User: What is the target?

Expert: It is an EthD family reductase from Chloroflexota, possibly one domain of a larger protein. The site spans a helix, neighboring strands and a loop-rich stretch. No assay stands behind what follows: structures and binding effects alike are model predictions.

User: The target sequence is: MAGKRFGVVMGASVPGSYFALPEAEREAPGKAFEQLLARYAGKIDFVRRYWTRSFSAEVSDVFVIECDDLMDVHNFNQEFTQLLSAGGDPERFGKDVTIWVGVNPDA

The starting design, a 64-residue minibinder with two helices, is: MSPEEVQRRIREYQEAIAKARREWRESAGKSGKAVKEALNRLFAAQRDYLKFLVPVLEEELENQ

Backbone model:
């Protein structure tokens, strides 16, 4: 079995105030995120997701992603950042996305 | 490109990203247009870095 050529680790910071919202207020952003994942399911592999909010002051979530085209991950990152920041507002959802990139030695 | 030059270029790209990220965070409280422009500059810096990395990573795979 061969995985995709590149590995990408992304850290996102979703503020606690988002998780404190009533469930009804989180429904539309949650659906938008599911739709975003679906749009990229054939382009990038979402290998792992870790919830890190209780253990890290900098990031609330860590994603482990594989891809053959880094531009697919870049495009995902743009949409994800815009979704997290409610149209680009740095104060709304998440601060930024930190990305580490490497090669898959088994590819 | 030499490994030393690759590392120098990586540092330059990372510094450009860090600068753009600071400017985006500092744009909080400014106009919506100013915030959007700062975010777009951050995206452009990230894109430039990844476009530089593609051939470097592909060469690394070929040399394994």
């Amino acid at each position: 079995m061969a995985g995709k050529r590149f590995g990408v680790v992304m850290g996102a910071s979703v503020p606690g105030s988002y998780f404190a919202l009533p469930e009804a207020e989180r429904e539309a952003p949650g659906k938008a995120f599911e739709q975003l994942l679906a749009r990229y399911a054939g382009k990038i592999d979402f290998v792992r997701r870790y919830w890190t909010r209780s253990f890290s002051a900098e990031v609330s979530d860590v994603f482990v992603i594989e891809c053959d085209d880094l531009m697919d991950v870049h495009n995902f990152n743009q949409e994800f950042t815009q979704l997290l920041s409610a149209g680009g507002d740095p104060e709304r959802f998440g601060k930024d996305v930190t990305i580490w990139v490497g090669v898959n030695p088994d590819a | 490109m030499s490994p030393e030059e690759v590392q120098r270029r990586i540092r330059e790209y990372q510094e450009a990203i860090a600068k753009a990220r600071r400017e985006w965070r500092e744009s909080a409280g400014k106009s919506g247009k100013a915030v959007k422009e700062a975010l777009n500059r951050l995206f452009a810096a990230q894109r430039d870095y990844l476009k530089f990395l593609v051939p470097v990573l592909e060469e690394e795979l070929e040399n394994q």

I name binder residues for each mutation, and target residues as their contacts. Glu62, in the second helix, has no steady contact. If the design acquires Glu62Asp, which way does predicted binding move?

Expert: Probably nowhere, so the start remains the running best. Asp62 also lacks a partner. Elsewhere, binder Trp24 gains target Phe93 and binder Arg25 loses its salt bridge, with no net predicted effect.

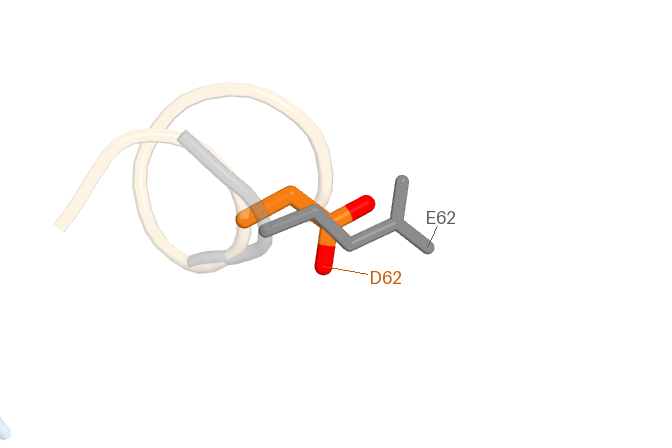
Glu62Asp, with the old side chain gray and the new one orange; target residues, blue in these close-ups, are too distant to appear here. Only one of the repeated predictions is pictured each time, with dashes for its possible hydrogen bonds; the text follows the consensus of the predictions, so the two can differ.

User: Glu15, in the first helix, has no steady contact either. True or false: Glu15Ala is predicted to strengthen binding.

Expert: False; predicted binding is essentially unchanged. Ala15 likewise stays off the target, and the mutation is not kept.

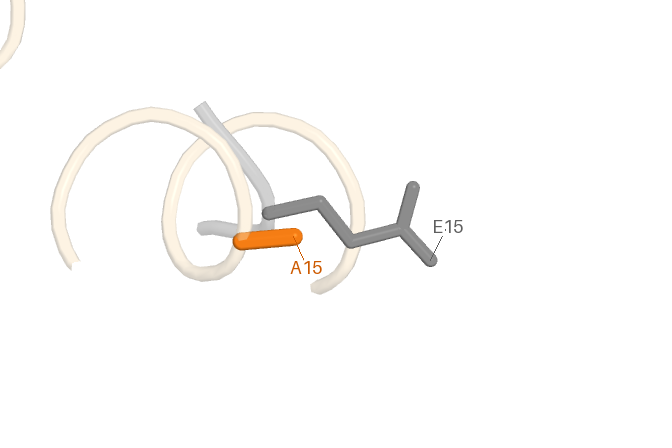
Glu15Ala, with no target residue near enough to draw.

User: Arg25, in the first helix, forms a salt bridge with Asp96. Does Arg25His sacrifice modelled binding strength?

Expert: No, predicted strength improves, and this becomes the running best. His25 rests against target Pro90 and Lys95. Binder Arg21 also loses its bridge to Asp96, while binder Leu61 gains target Phe6. A compact ring seems to suit this spot better than a long, charged chain.

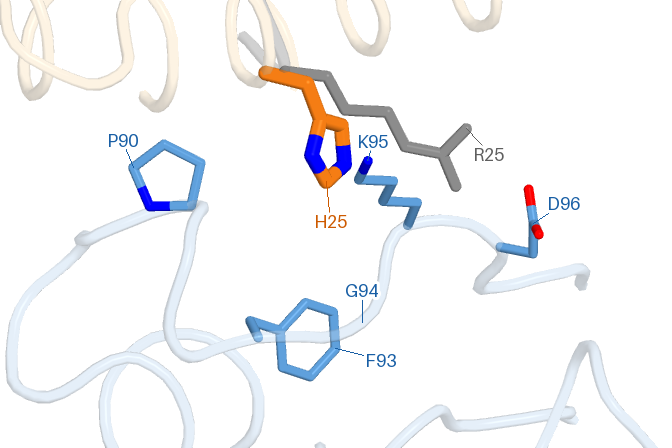
Arg25His beside target Pro90, Gly94, Lys95 and Asp96.

User: Leu50, in the second helix, touches Leu70, Met71 and His74; Gln64, at the tail, grazes Val103 and Pro105. Is the Leu50Met, Gln64His mutant predicted to bind weaker than the running best, or stronger?

Expert: Probably neither; they are predicted roughly equal, and neither mutation is kept. Met50 trades target Met71 for Ile99, and His64 meets target Pro105 and hydrogen-bonds to its backbone. Losses elsewhere, including binder Gln46's hydrogen bond to target Asn77, may offset these gains.

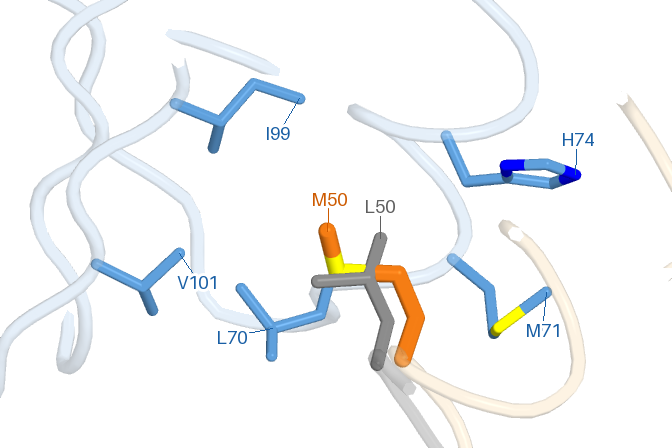
Leu50Met among target Leu70, Met71, His74 and Ile99.

User: Phe43, in the second helix, lies against Gln78, Thr81 and Gln82. Suppose the running best acquires Phe43Leu with Leu50Met. Where does computed binding go?

Expert: Sharply downward, the predictions say, with no reliable placement of the binder. Met50 was tolerated alongside His64, so suspicion falls on losing the Phe43 ring, though this pair does not isolate it.

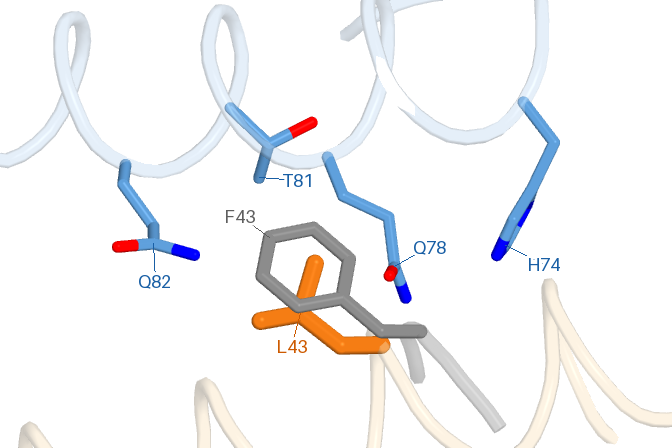
Phe43Leu near target Gln78, Thr81 and Gln82.

User: Gln46, a turn along from Phe43, hydrogen-bonds to Asn77. True or false: Phe43Met with Gln46Leu is expected to strengthen binding.

Expert: False; predicted binding gets much weaker, and the complex is uncertain. Leucine cannot make that hydrogen bond and methionine lacks a ring, so either could be responsible.

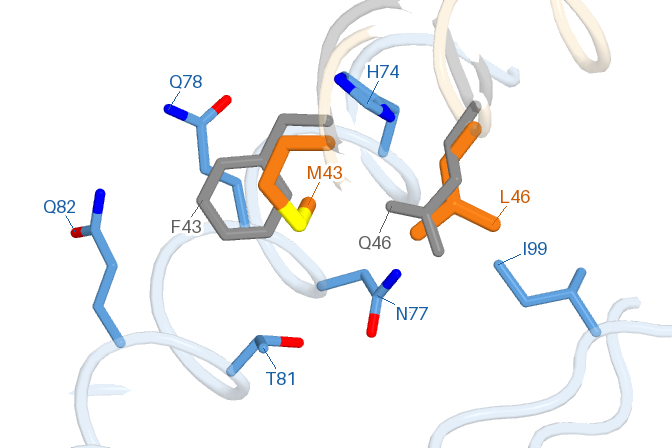
Phe43Met and Gln46Leu near target Asn77, Gln78, Thr81 and Gln82.

User: Back to Leu50, against Leu70, Met71 and His74. Does Leu50Asp cost predicted binding strength?

Expert: Yes, a great deal in the prediction, and no convincing pose emerges. Burying a carboxylate in this largely nonpolar patch would strip it of water with little compensation.

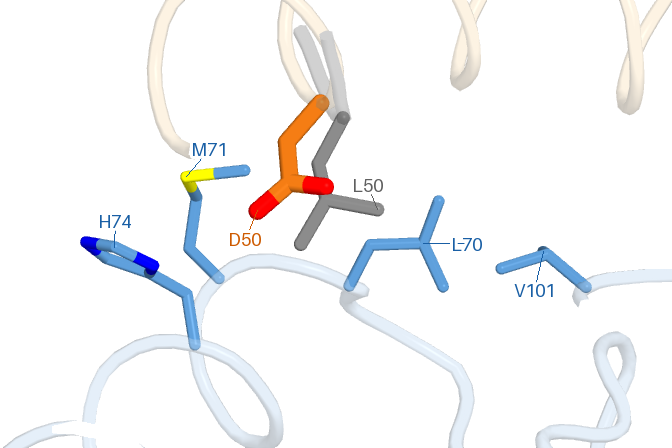
Leu50Asp, laid onto the earlier design's pose, near target Leu70, Met71 and His74.

User: Is the Leu50Glu mutant, altered at the same patch, predicted to bind weaker or stronger than the running best?

Expert: Far weaker, most likely, again without a dependable pose. The longer acid does not help, which suggests the trouble is charge rather than reach.

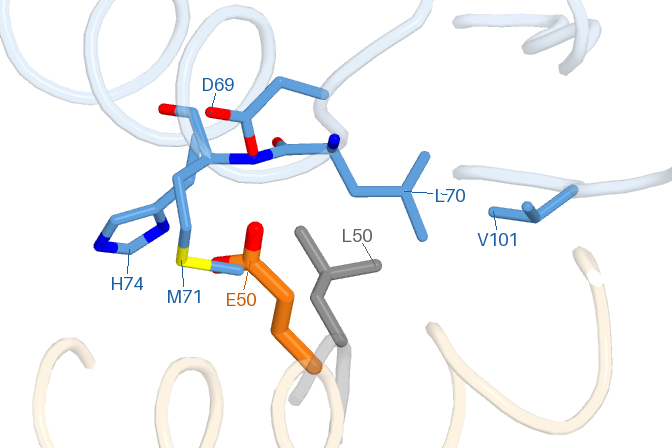
Leu50Glu, overlaid on the earlier design's pose, near target Asp69, Leu70, Met71 and His74.

User: Late in the second helix, Leu57 touches Phe6, Gly102 and Val103, and Glu60 touches Val103. With Leu57Tyr and Glu60Gly, which direction would modelled binding move?

Expert: Steeply downward in the model, which cannot settle on an arrangement. Tyrosine may crowd the target's strands, and glycine both removes a side chain and tends to loosen helices. Their effects cannot be separated.

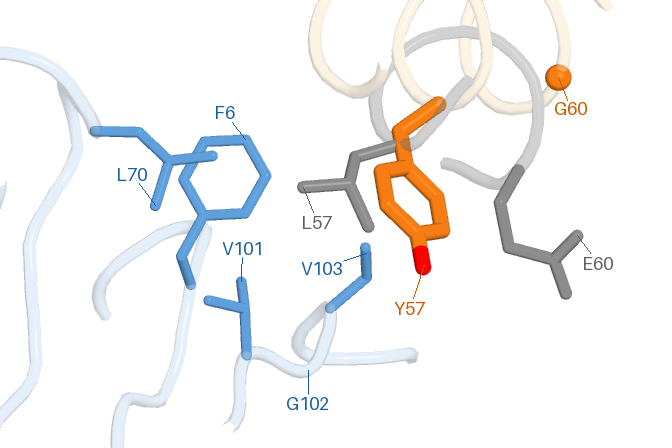
Leu57Tyr and Glu60Gly near target Phe6, Gly102 and Val103.

User: True or false: Phe43Met alone, facing Gln78, Thr81 and Gln82, strengthens computed binding.

Expert: False; predicted binding is far weaker, with no trustworthy pose. This mutation is therefore damaging even without Gln46Leu. Since the leucine mutant also fares badly, the target helix probably favors a broad, flat ring here over mere hydrophobicity.

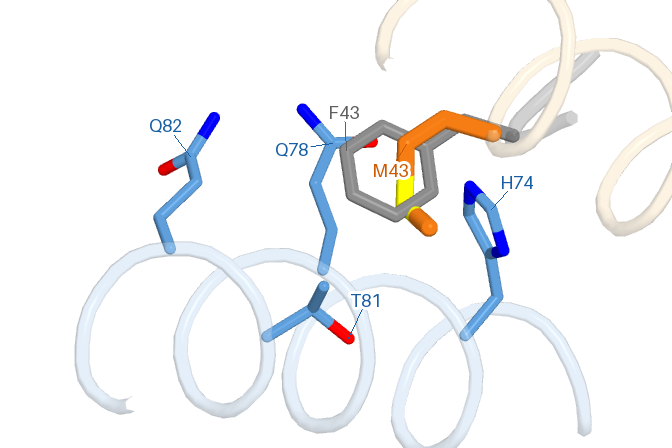
Phe43Met opposite target His74, Gln78, Thr81 and Gln82.

User: Val35, early in the second helix, skims Gly88 and Pro90. Does Val35Ala, combined with Leu57Arg over Phe6 and Val103, sacrifice expected strength?

Expert: Yes, heavily by prediction, and the binder's position becomes unclear. A charge on that nonpolar surface is the likelier cause, but Val35Ala cannot be cleared.

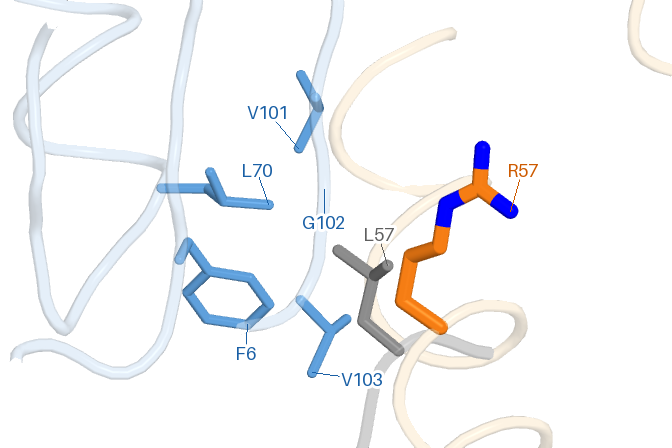
Leu57Arg near target Phe6, Leu70 and Val103.

User: In the second helix, Lys51 touches Met71 and Glu58 forms a salt bridge with Arg5. Is predicted binding weaker or stronger for the Lys51Leu, Glu58Tyr mutant?

Expert: Weaker, most likely. Leu51 keeps target Met71, and Tyr58 lies against target Arg5 and Phe6 without the charge pairing. Binder Val54 and Glu60 also lose contacts. The missing bridge may matter, though neither mutation is tested alone.

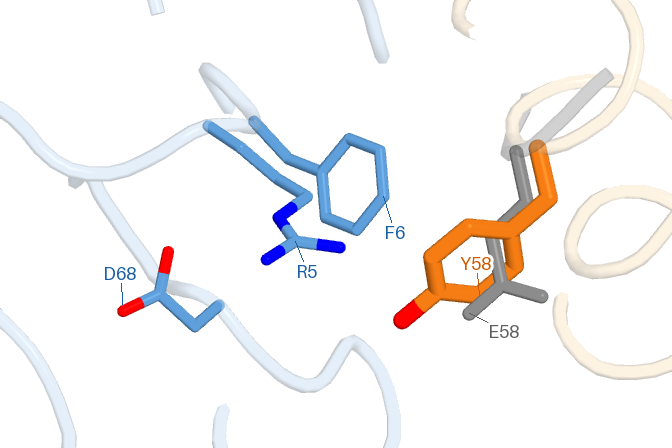
Glu58Tyr beside target Arg5, Phe6 and Asp68.

User: Arg47 leans on His74, next to Gln46's bond with Asn77. If the running best acquires Gln46Ser and Arg47Glu, which way is binding expected to go?

Expert: Downward, in a prediction that leaves the pose in doubt. Serine may fall short of target Asn77, and glutamate reverses the charge beside target His74; either could contribute.

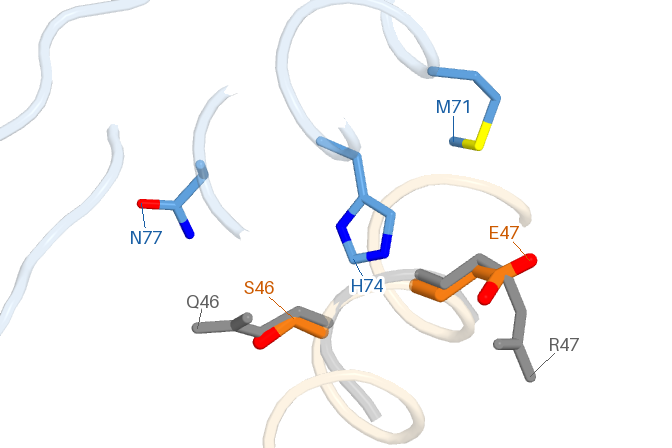
Gln46Ser and Arg47Glu near target Met71, His74 and Asn77.

User: Val35 brushes Gly88 and Pro90, while Val54, in the same helix, touches Leu70. True or false: Val35Gln with Val54Thr strengthens modelled binding.

Expert: True; predicted binding improves greatly, and both mutations enter the running best. Gln35 settles against target Pro90, while Thr54 only grazes target Leu70. Binder Leu39 gains target Thr81, and contacts near the binder's tail shift both ways. Glutamine's reach may help, but these modest changes do not fully explain the gain or show which mutation earns it.

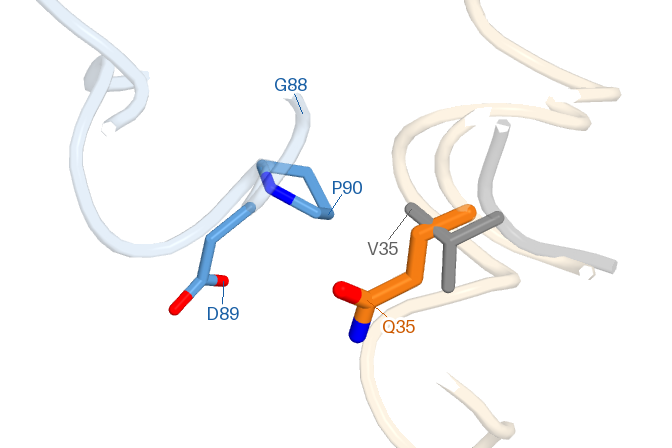
Val35Gln beside target Gly88, Asp89 and Pro90.

User: Leu50 now touches Leu70 and His74, and Gln64 still skims Val103 and Pro105. Does Leu50Phe with Gln64His give up computed strength?

Expert: No, predicted strength improves, and both are carried forward, although binder Gln46 loses its hydrogen bond. Phe50 contacts target Leu70, Met71, Val73, His74, Ile99 and Val101, while His64 rests on target Pro105. The ring plausibly fills the nonpolar hollow between helix and strand. His64 brought no net gain with Met50, which points toward Phe50 without proving it.

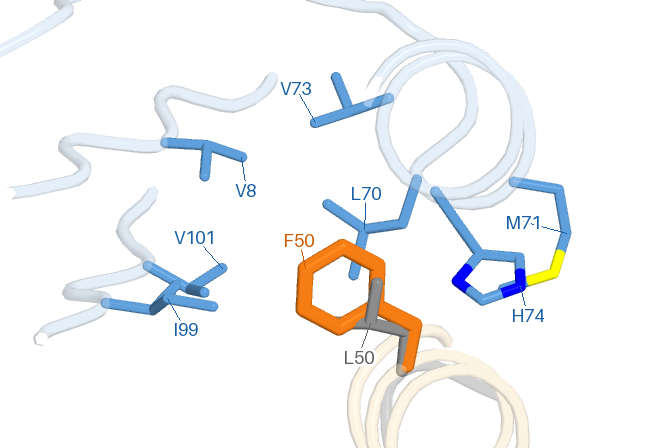
Leu50Phe amid target Leu70, Met71, Val73, His74, Ile99 and Val101.

User: Ser27, in the first helix, grazes Pro90. Leu39, in the second, lightly touches Thr81, Gln82, Ser85 and Gly88. Is the Ser27Asp, Leu39Gly mutant predicted to bind weaker or stronger?

Expert: Much weaker, according to the model. Neither new residue holds a contact, and binder Trp24 loses target Ser85 and Gly88, including a backbone hydrogen bond. Leu39 may brace Trp24 or steady its own helix, though the new charge could also be responsible.

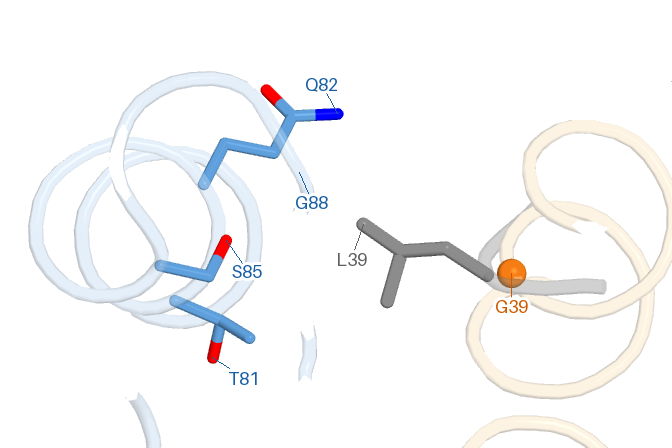
Leu39Gly near target Thr81, Gln82, Ser85 and Gly88.

User: His25 now touches Pro90 and Lys95 and hydrogen-bonds to the backbone of Gly94. Where would His25Arg move predicted binding?

Expert: Far downward, by prediction. Arg25 only brushes target Pro90 and Asp96, the hydrogen bond is gone, and the original salt bridge does not return. This reversal supports the idea that histidine fits here better.

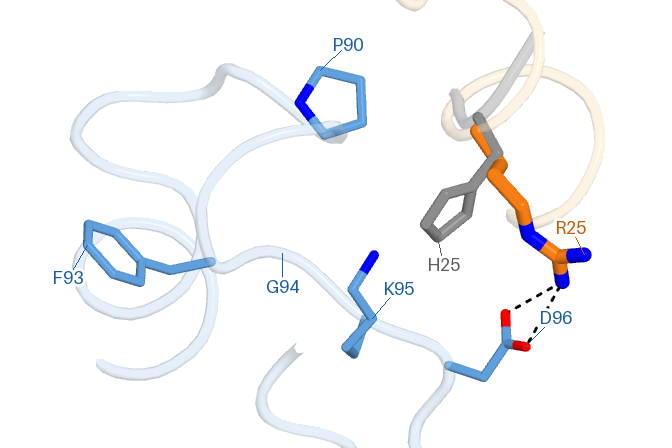
His25Arg beside target Pro90, Gly94, Lys95 and Asp96.

User: Which design is best overall?

Expert: The one carrying Arg25His, Val35Gln, Leu50Phe, Val54Thr and Gln64His. It is predicted to bind far better than the start, with a confidently modelled interface.

Its sequence is: MSPEEVQRRIREYQEAIAKARREWHESAGKSGKAQKEALNRLFAAQRDYFKFLTPVLEEELENH

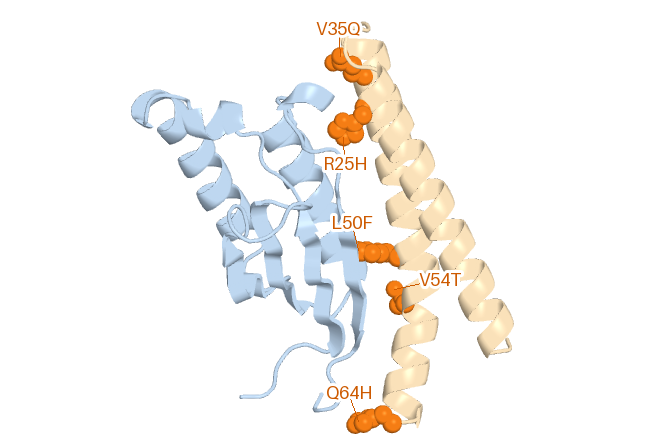
The final complex, with the target pale blue, the binder pale orange and side chains that differ from the start as orange spheres.

User: What does this target want from a binder?

Expert: The predictions favor aromatic rings along the target helix: binder Phe43 against target Gln78, Thr81 and Gln82, and binder Phe50 in the hollow by target Leu70 and Val101. Around target Pro90, they favor the binder's histidine at 25, with Trp24 alongside and Gln35, which comes paired with Thr54. Near the strands, they favor keeping nonpolar binder Leu57 on target Phe6 and Val103, and acidic binder Glu58 opposite target Arg5.

On the binder, they disfavor acids at 50, methionine at 43 and arginine at 25. On weaker evidence from paired mutations, they also disfavor leucine at 43, tyrosine or arginine at 57, glycine at 39 or 60, and serine at 46 with glutamate at 47.